Minibinder design against Sphingomonas alpha-L-fucosidase 2

The target is alpha-L-fucosidase 2 from Sphingomonas.

Target sequence: MFDSHPSFQIDGNFGGTAGITEMLVLNRGELVDLLPALPAAWPNGSITGVRLRGGAEIDMIWRDGKLYSLQLRSVVGGSWILRHQQKEWRVTLSPISIYRF

Starting binder sequence: QSFSRAFVEKYRGYADEIIAAIKKIKPRSPAQRRAKSVALLAAEAIKAGDADLFVSEIEAGLSRIDSKEDYDEAWDFIVDNFRGILRSILRQ

Folding the sequences together gives this model.
Amino acid sequence: MFDSHPSFQIDGNFGGTAGITEMLVLNRGELVDLLPALPAAWPNGSITGVRLRGGAEIDMIWRDGKLYSLQLRSVVGGSWILRHQQKEWRVTLSPISIYRF
Amino acid sequence: QSFSRAFVEKYRGYADEIIAAIKKIKPRSPAQRRAKSVALLAAEAIKAGDADLFVSEIEAGLSRIDSKEDYDEAWDFIVDNFRGILRSILRQ
């Protein structure tokens, strides 16, 4: 079903989408690249349920090719470095916490 | 999982107070009722000093929620109430 406002939406838990997921959220160690290879064809969209190393989960929305909002949820707690458009910042969470951009 | 182990060790002595506080919360939806049950199981794991159980109870309980809306509501409920109780304990 095509919607009237072109928007790309994907469930990051779907195993067949790993290559697409890495274009949107790429996690290596504690580093999490946000939208590192976002296709120009998808200027708006969202991805939900992306699992990170260390046990966190990300939901993310982008608009006009840029990060619009992000939710990082962690049961176990941890520390990650988020990176978007050459900006980096560290997020440290206690167990049972949500970080919101 | 050193974060969760340190966390459980820190709050183990307060487990009965945590459980009592959670029991007083009035859930306003089926998602919140499920989240309250998950929080109680997690608090029992804190009482037992079992960090692996603490994590597994929360993950298992949340994984049974198949609606994104309910999943988000359950997460928000646990964070708002459970973390709020813990912060209140630390101020005392």
């Amino acid at each position: 079903m095509f919607d009237s406002h072109p928007s790309f939406q994907i469930d990051g838990n779907f195993g067949g989408t790993a290559g697409i997921t890495e274009m949107l959220v790429l996690n290596r160690g504690e580093l999490v690249d946000l939208l590192p290879a976002l296709p120009a064809a998808w200027p708006n969209g969202s991805i939900t349920g992306v699992r990170l190393r260390g046990g966190a989960e990300i939901d993310m929305i982008w608009r006009d090719g840029k990060l619009y909002s992000l939710q990082l949820r962690s049961v176990v707690g941890g520390s990650w470095i988020l990176r978007h458009q050459q900006k980096e910042w560290r997020v440290t969470l206690s167990p049972i916490s949500i970080y919101r951009f | 999982q050193s974060f969760s182990r340190a966390f459980v060790e820190k709050y183990r002595g307060y487990a009965d107070e945590i459980i009592a506080a959670i029991k007083k919360i009035k859930p306003r939806s089926p998602a919140q009722r499920r989240a309250k049950s998950v929080a109680l199981l997690a608090a029992e794991a804190i009482k037992a000093g079992d960090a692996d159980l603490f994590v597994s109870e929360i993950e298992a309980g949340l994984s049974r929620i198949d609606s994104k809306e309910d999943y988000d509501e359950a997460w928000d409920f646990i964070v708002d109430n459970f973390r709020g109780i813990l912060r209140s304990i630390l101020r005392q």

Nothing here is measured in a laboratory: the structures are computed, and each effect is judged from the predicted interface.

Round 1. With F54Y, V79F and R83K, predicted binding is far weaker than for the starting design, the first baseline. The new Tyr54 hydrogen-bonds to the target's Val75 backbone, Phe79 spreads toward target Arg73, and Lys83 gives up a hydrogen bond to the target's Pro95 backbone. The binder shifts, perhaps to accommodate the added bulk.

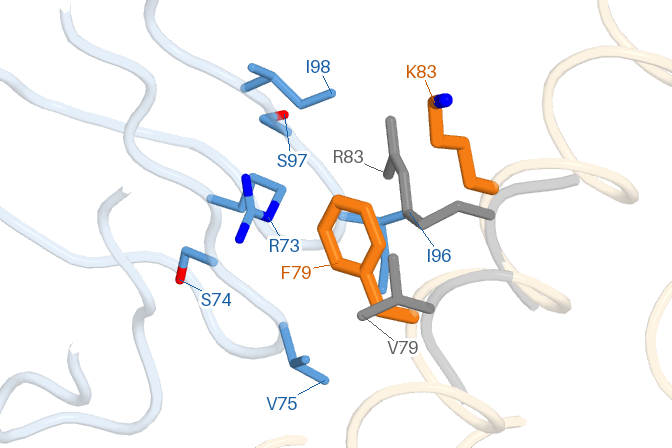
V79F and R83K near target Val75, Ile96 and Ile98, with the old binder overlaid on the new pose (old side chains gray, new orange, target blue). Each close-up shows one of several predicted models, with close polar atoms joined by dashes; the text goes by what most predictions agree on, which may be fewer bonds.

Round 2. F54L, I58Y and D76S are predicted to destabilize the complex severely. In the baseline, Phe54 and Ile58 of helix 4 cover target Ile96, while Asp76 of helix 5 pairs with target Arg100. The variant cannot be placed reliably, so disrupted packing and a missing salt bridge are only plausible causes.

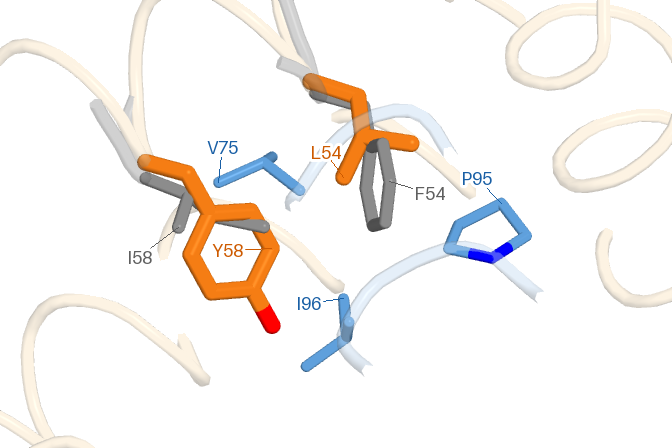
I58Y and F54L, overlaid on the baseline pose beside target Val75 and Ile96.

Round 3. For K68L and R83S, both in helix 5, the predicted effect is strongly negative. Leucine cannot keep the lysine's salt bridge to target Asp59 and only grazes target Thr48, while serine loses the bond to target Pro95. Either polar link could matter.

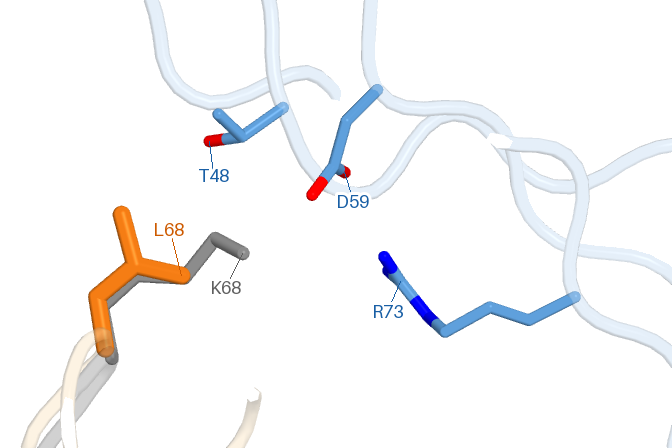
K68L beside target Thr48, Asp59 and Arg73.

Round 4. The variant carrying F54M, E59Y and K68A is expected to be a weaker binder. Its Tyr59 still rests on target Val75, but Met54 hardly reaches target Ile96, and Ala68 has no charge to offer target Asp59. Those losses seem the likelier causes.

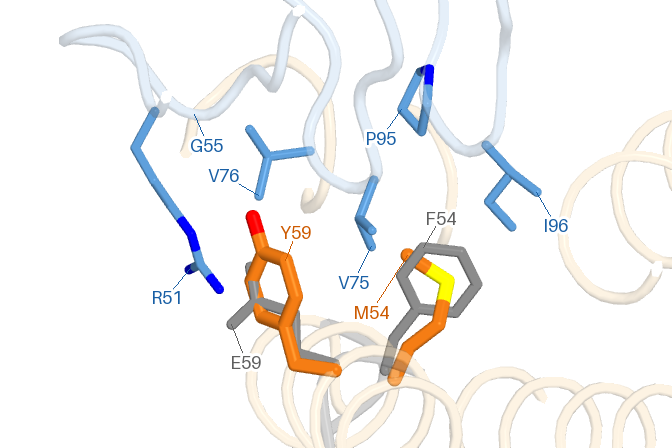
E59Y and F54M near target Val75 and Ile96.

Round 5. F54M, Y71K and F82I make predicted binding weaker. Binder positions 54 and 82 both withdraw from target Ile96, probably leaving it less buried. The new Lys71 forms a salt bridge with target Glu57, but also brings positive charge close to target Arg73.

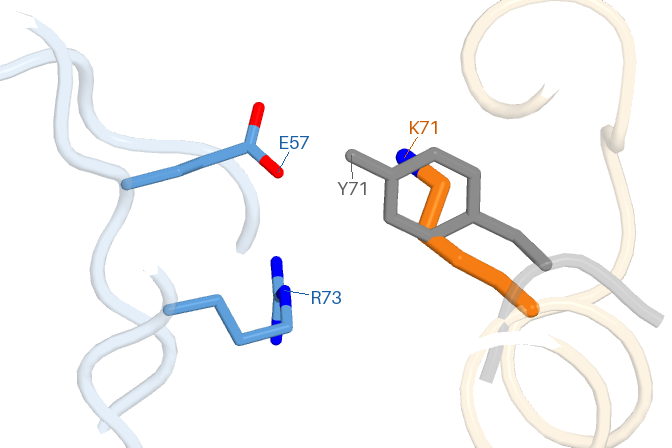
Y71K with target Glu57 and Arg73.

Round 6. F3I and Y71L have a large negative predicted effect. In helix 1, Ile3 stays against target Gly77 and Gly78 and adds Pro95. The binder's Leu71, however, cannot hydrogen-bond to target Glu57 and scarcely meets it, which suggests the missing tyrosine is the greater cost.

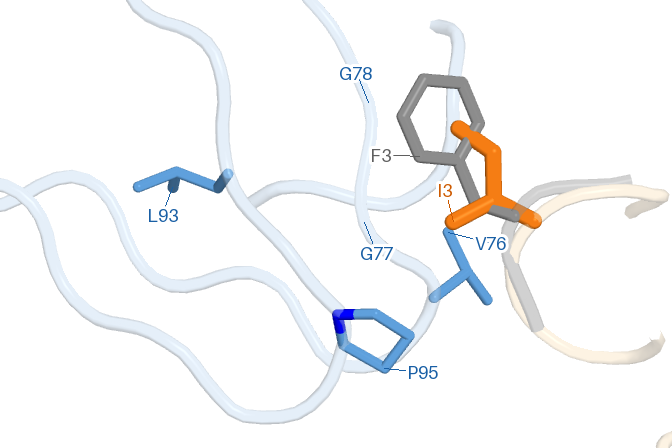
F3I beside target Gly77, Gly78 and Pro95.

Round 7. Q1N and V38I are predicted to stabilize the complex, and both enter the baseline. At the binder's N-terminus, Asn1 settles against target Val76, where glutamine had no lasting contact. Position 38, in helix 3, stays off the target, so any contribution from it is presumably indirect. Neither mutation is tested alone.

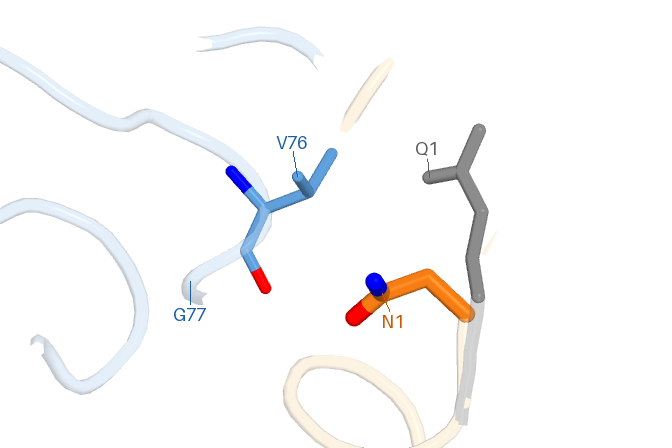
Q1N near target Val76 and Gly77.

Round 8. Predicted binding is much weaker with S4V and V79S, and no dependable pose emerges. The baseline's Val79 lies against target Ile96 and Ile98, a hydrophobic patch that probably suits serine poorly. Its Ser4 bonds to target Val76 backbone to backbone, a link that a branched valine might distort.

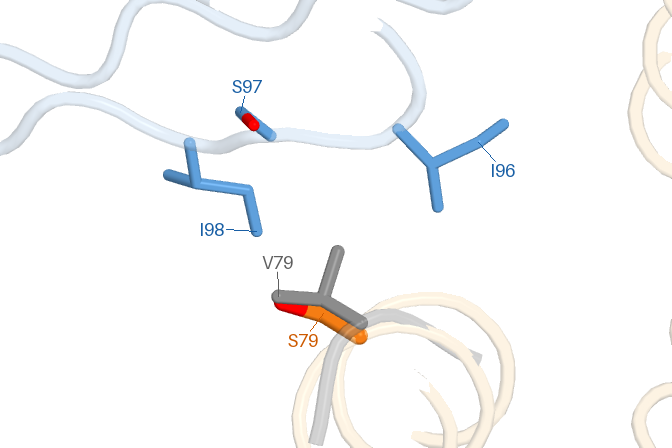
V79S, overlaid on the baseline pose by target Ile96, Ser97 and Ile98.

Round 9. S4A, E59D and Y71F are expected to give a far weaker binder. Its placement is uncertain, leaving only the old contacts as a guide. Phenylalanine lacks the hydroxyl that Tyr71 can offer target Glu57, and aspartate may be too short to reach target Val75.

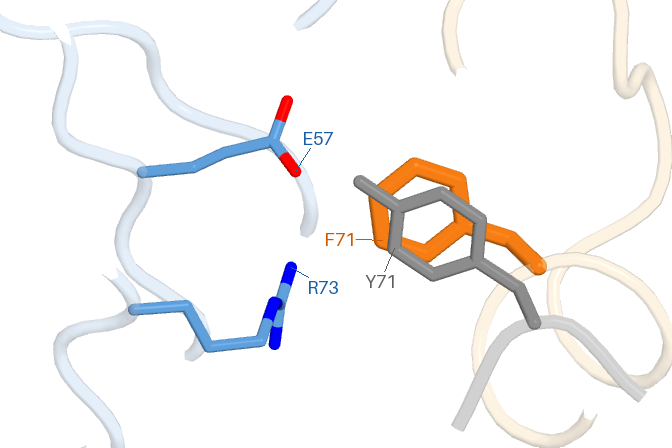
Y71F near target Glu57 and Arg73.

Round 10. The predicted effect of F54I, V55I and E59Y, all in helix 4, is strongly negative. The new Tyr59 hydrogen-bonds to the target's Gly55 backbone, but Ile54 leaves target Ile96 and Ile55 leaves target Val75. Binder Asn1 and Ser4 also release target Val76. The added bond apparently cannot offset these losses.

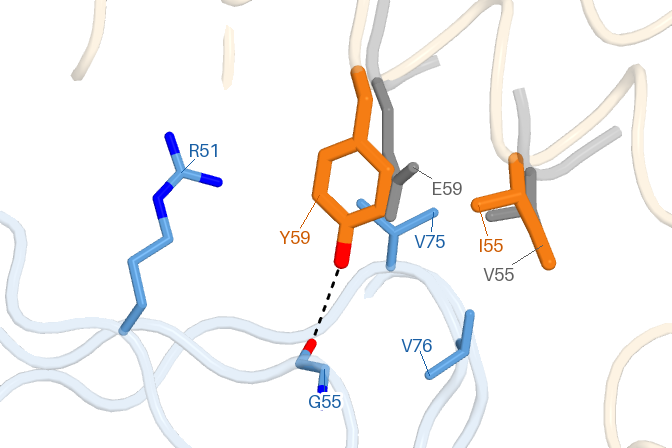
E59Y and V55I with target Gly55, Val75 and Val76.

Round 11. Y71D, D76L and V79M are predicted to destabilize the complex greatly, and the variant has no trustworthy pose. In the baseline arrangement, its Asp71 would face the like charge of target Glu57, and Leu76 would forfeit the salt bridge to target Arg100, so poor charge matching is a reasonable explanation.

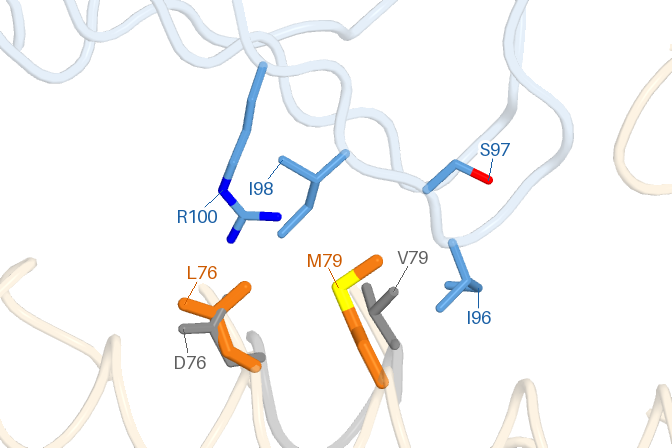
V79M and D76L, overlaid on the baseline pose near target Ile96, Ile98 and Arg100.

Round 12. With F3Y, F7I and L62F, predicted binding is far weaker. The binder's Tyr3 remains on target Gly77 and Gly78, its Ile7 remains on target Pro95, and position 62 loses only a glancing contact with target Val75. The contacts do not explain so large a drop.

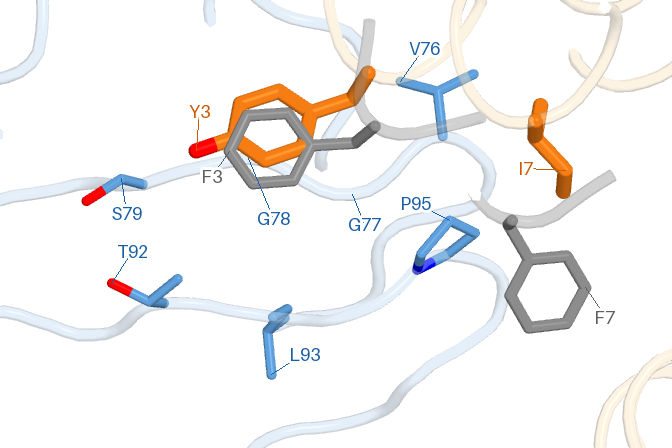
F3Y and F7I beside target Gly77, Gly78 and Pro95.

Round 13. The design with F3Q, F7Y and D76E is expected to be a stronger binder and becomes the baseline. Its Gln3 replaces ring packing with a hydrogen bond to the backbone of target Gly78, a plausible fit because glycine leaves its backbone accessible. Binder Tyr7 spans target Pro95 and Ile96, and Glu76 keeps the salt bridge to target Arg100, although Ser4 loses its bond to target Val76. The gain cannot be assigned to any one mutation.

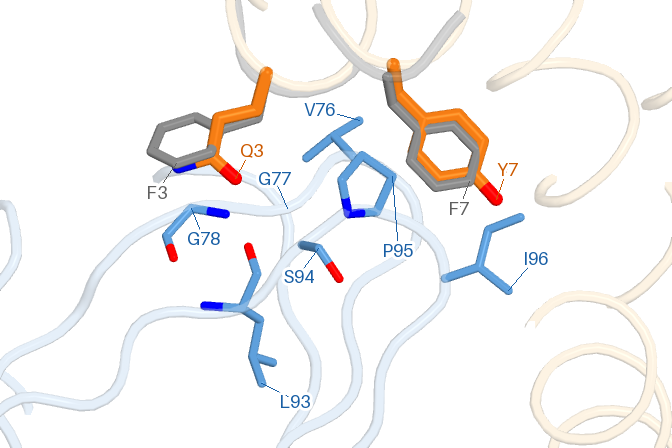
F3Q and F7Y with target Gly78, Pro95 and Ile96.

Round 14. N1M and Q3M leave predicted binding essentially unchanged, and neither is kept. Hydrogen bonds to the target's Gly77 and Gly78 backbone disappear as Met1 disengages and Met3 instead lies across both glycines and target Pro95. The new packing may compensate for the lost bonds.

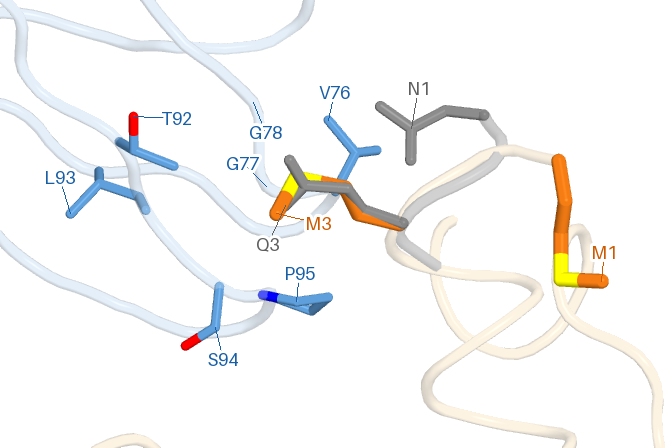
Q3M and N1M shown with target Gly77, Gly78 and Pro95.

Round 15. F54M, E59F and V79G have a negative predicted effect. The new Met54 and Phe59 retain contact with target Ile96 and Val75, respectively, but Gly79 loses target Ile98 and only brushes Ile96, probably leaving a gap. Binder Asn1 also loses its bond to target Gly77.

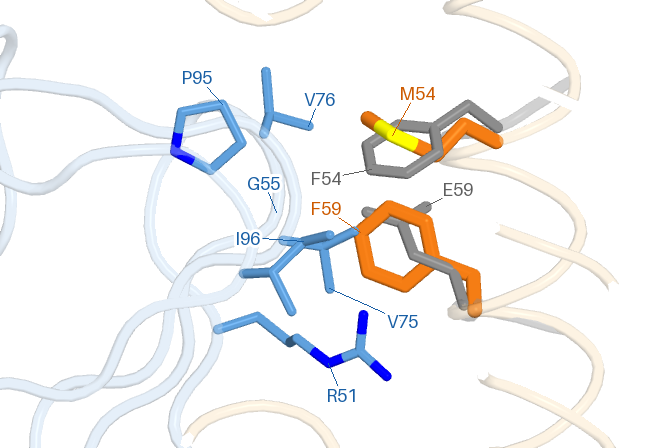
E59F and F54M near target Val75 and Ile96.

Round 16. Y7R, V55L and E59D make predicted binding much weaker, with no reliable placement on the target. The replaced residues all meet nonpolar side chains, the target's Pro95, Ile96, Val75 and Val76. A charged arginine, a larger leucine and a shorter acid may each fit that surface less well.

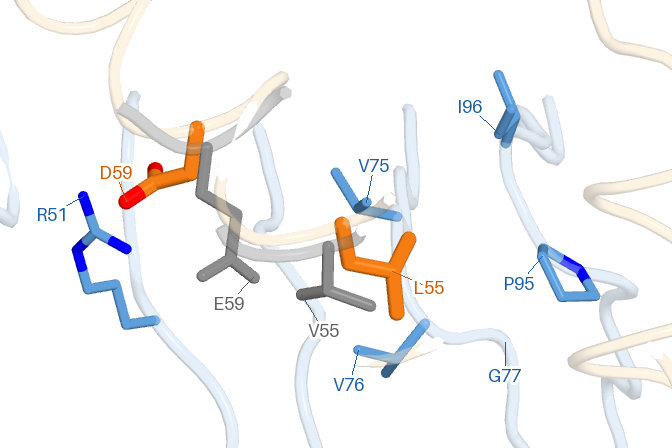
V55L and E59D, overlaid on the baseline pose beside target Val75 and Val76.

Round 17. N1M, I78M and F82V are predicted to destabilize the complex. The new Met1 lets go of target Val76 and Gly77, while Met78 still skims target Ile96 and Val82 still rests on it. Binder Gln3, Tyr7 and Val55 each lose a contact too, suggesting a broader loosening despite new contacts from Phe54 and Arg83.

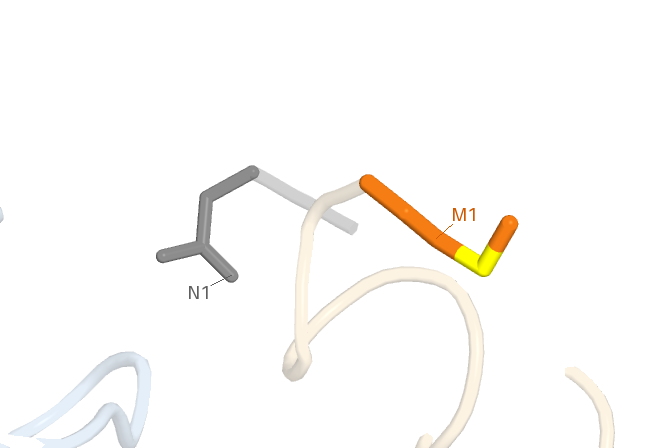
N1M, with the old binder overlaid on the new pose and no target residue near enough to draw.

The best design overall comes from round 13. It carries Q1N, F3Q, F7Y, V38I and D76E, has a confidently modelled interface, and is expected to be a stronger binder than the starting design.

Final binder sequence: NSQSRAYVEKYRGYADEIIAAIKKIKPRSPAQRRAKSIALLAAEAIKAGDADLFVSEIEAGLSRIDSKEDYDEAWEFIVDNFRGILRSILRQ

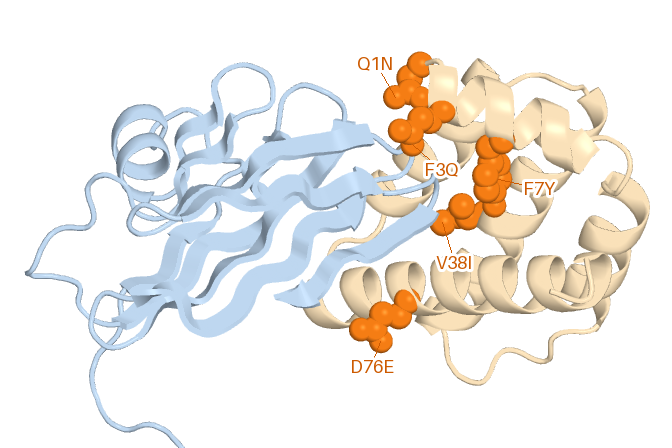
The whole final complex, with the target pale blue, the binder pale orange and the mutated side chains as orange spheres.

The predictions favor a binder that closely covers the target's hydrophobic Val75, Val76, Ile96 and Ile98. On the binder, that means aromatic Phe54, Trp75 and Phe82 alongside compact, branched Val55, Ile58 and Val79, with Glu59 long enough to reach target Val75. Around this core, they favor matched polar partners: Lys68 for target Asp59, Tyr71 for target Glu57, and an acid at position 76 for target Arg100. Near the binder's N-terminus, they favor Asn1 and Gln3 along the target's glycine backbone, though a methionine pair does about as well, and Tyr7 over target Pro95 and Ile96.

Because every round combines mutations, these preferences are inferences, and binder Trp75 is never varied. With that caution, the predictions argue against resizing the core side chains, removing the salt bridges or the Tyr71 hydroxyl, and trading established hydrophobic packing for a new hydrogen bond.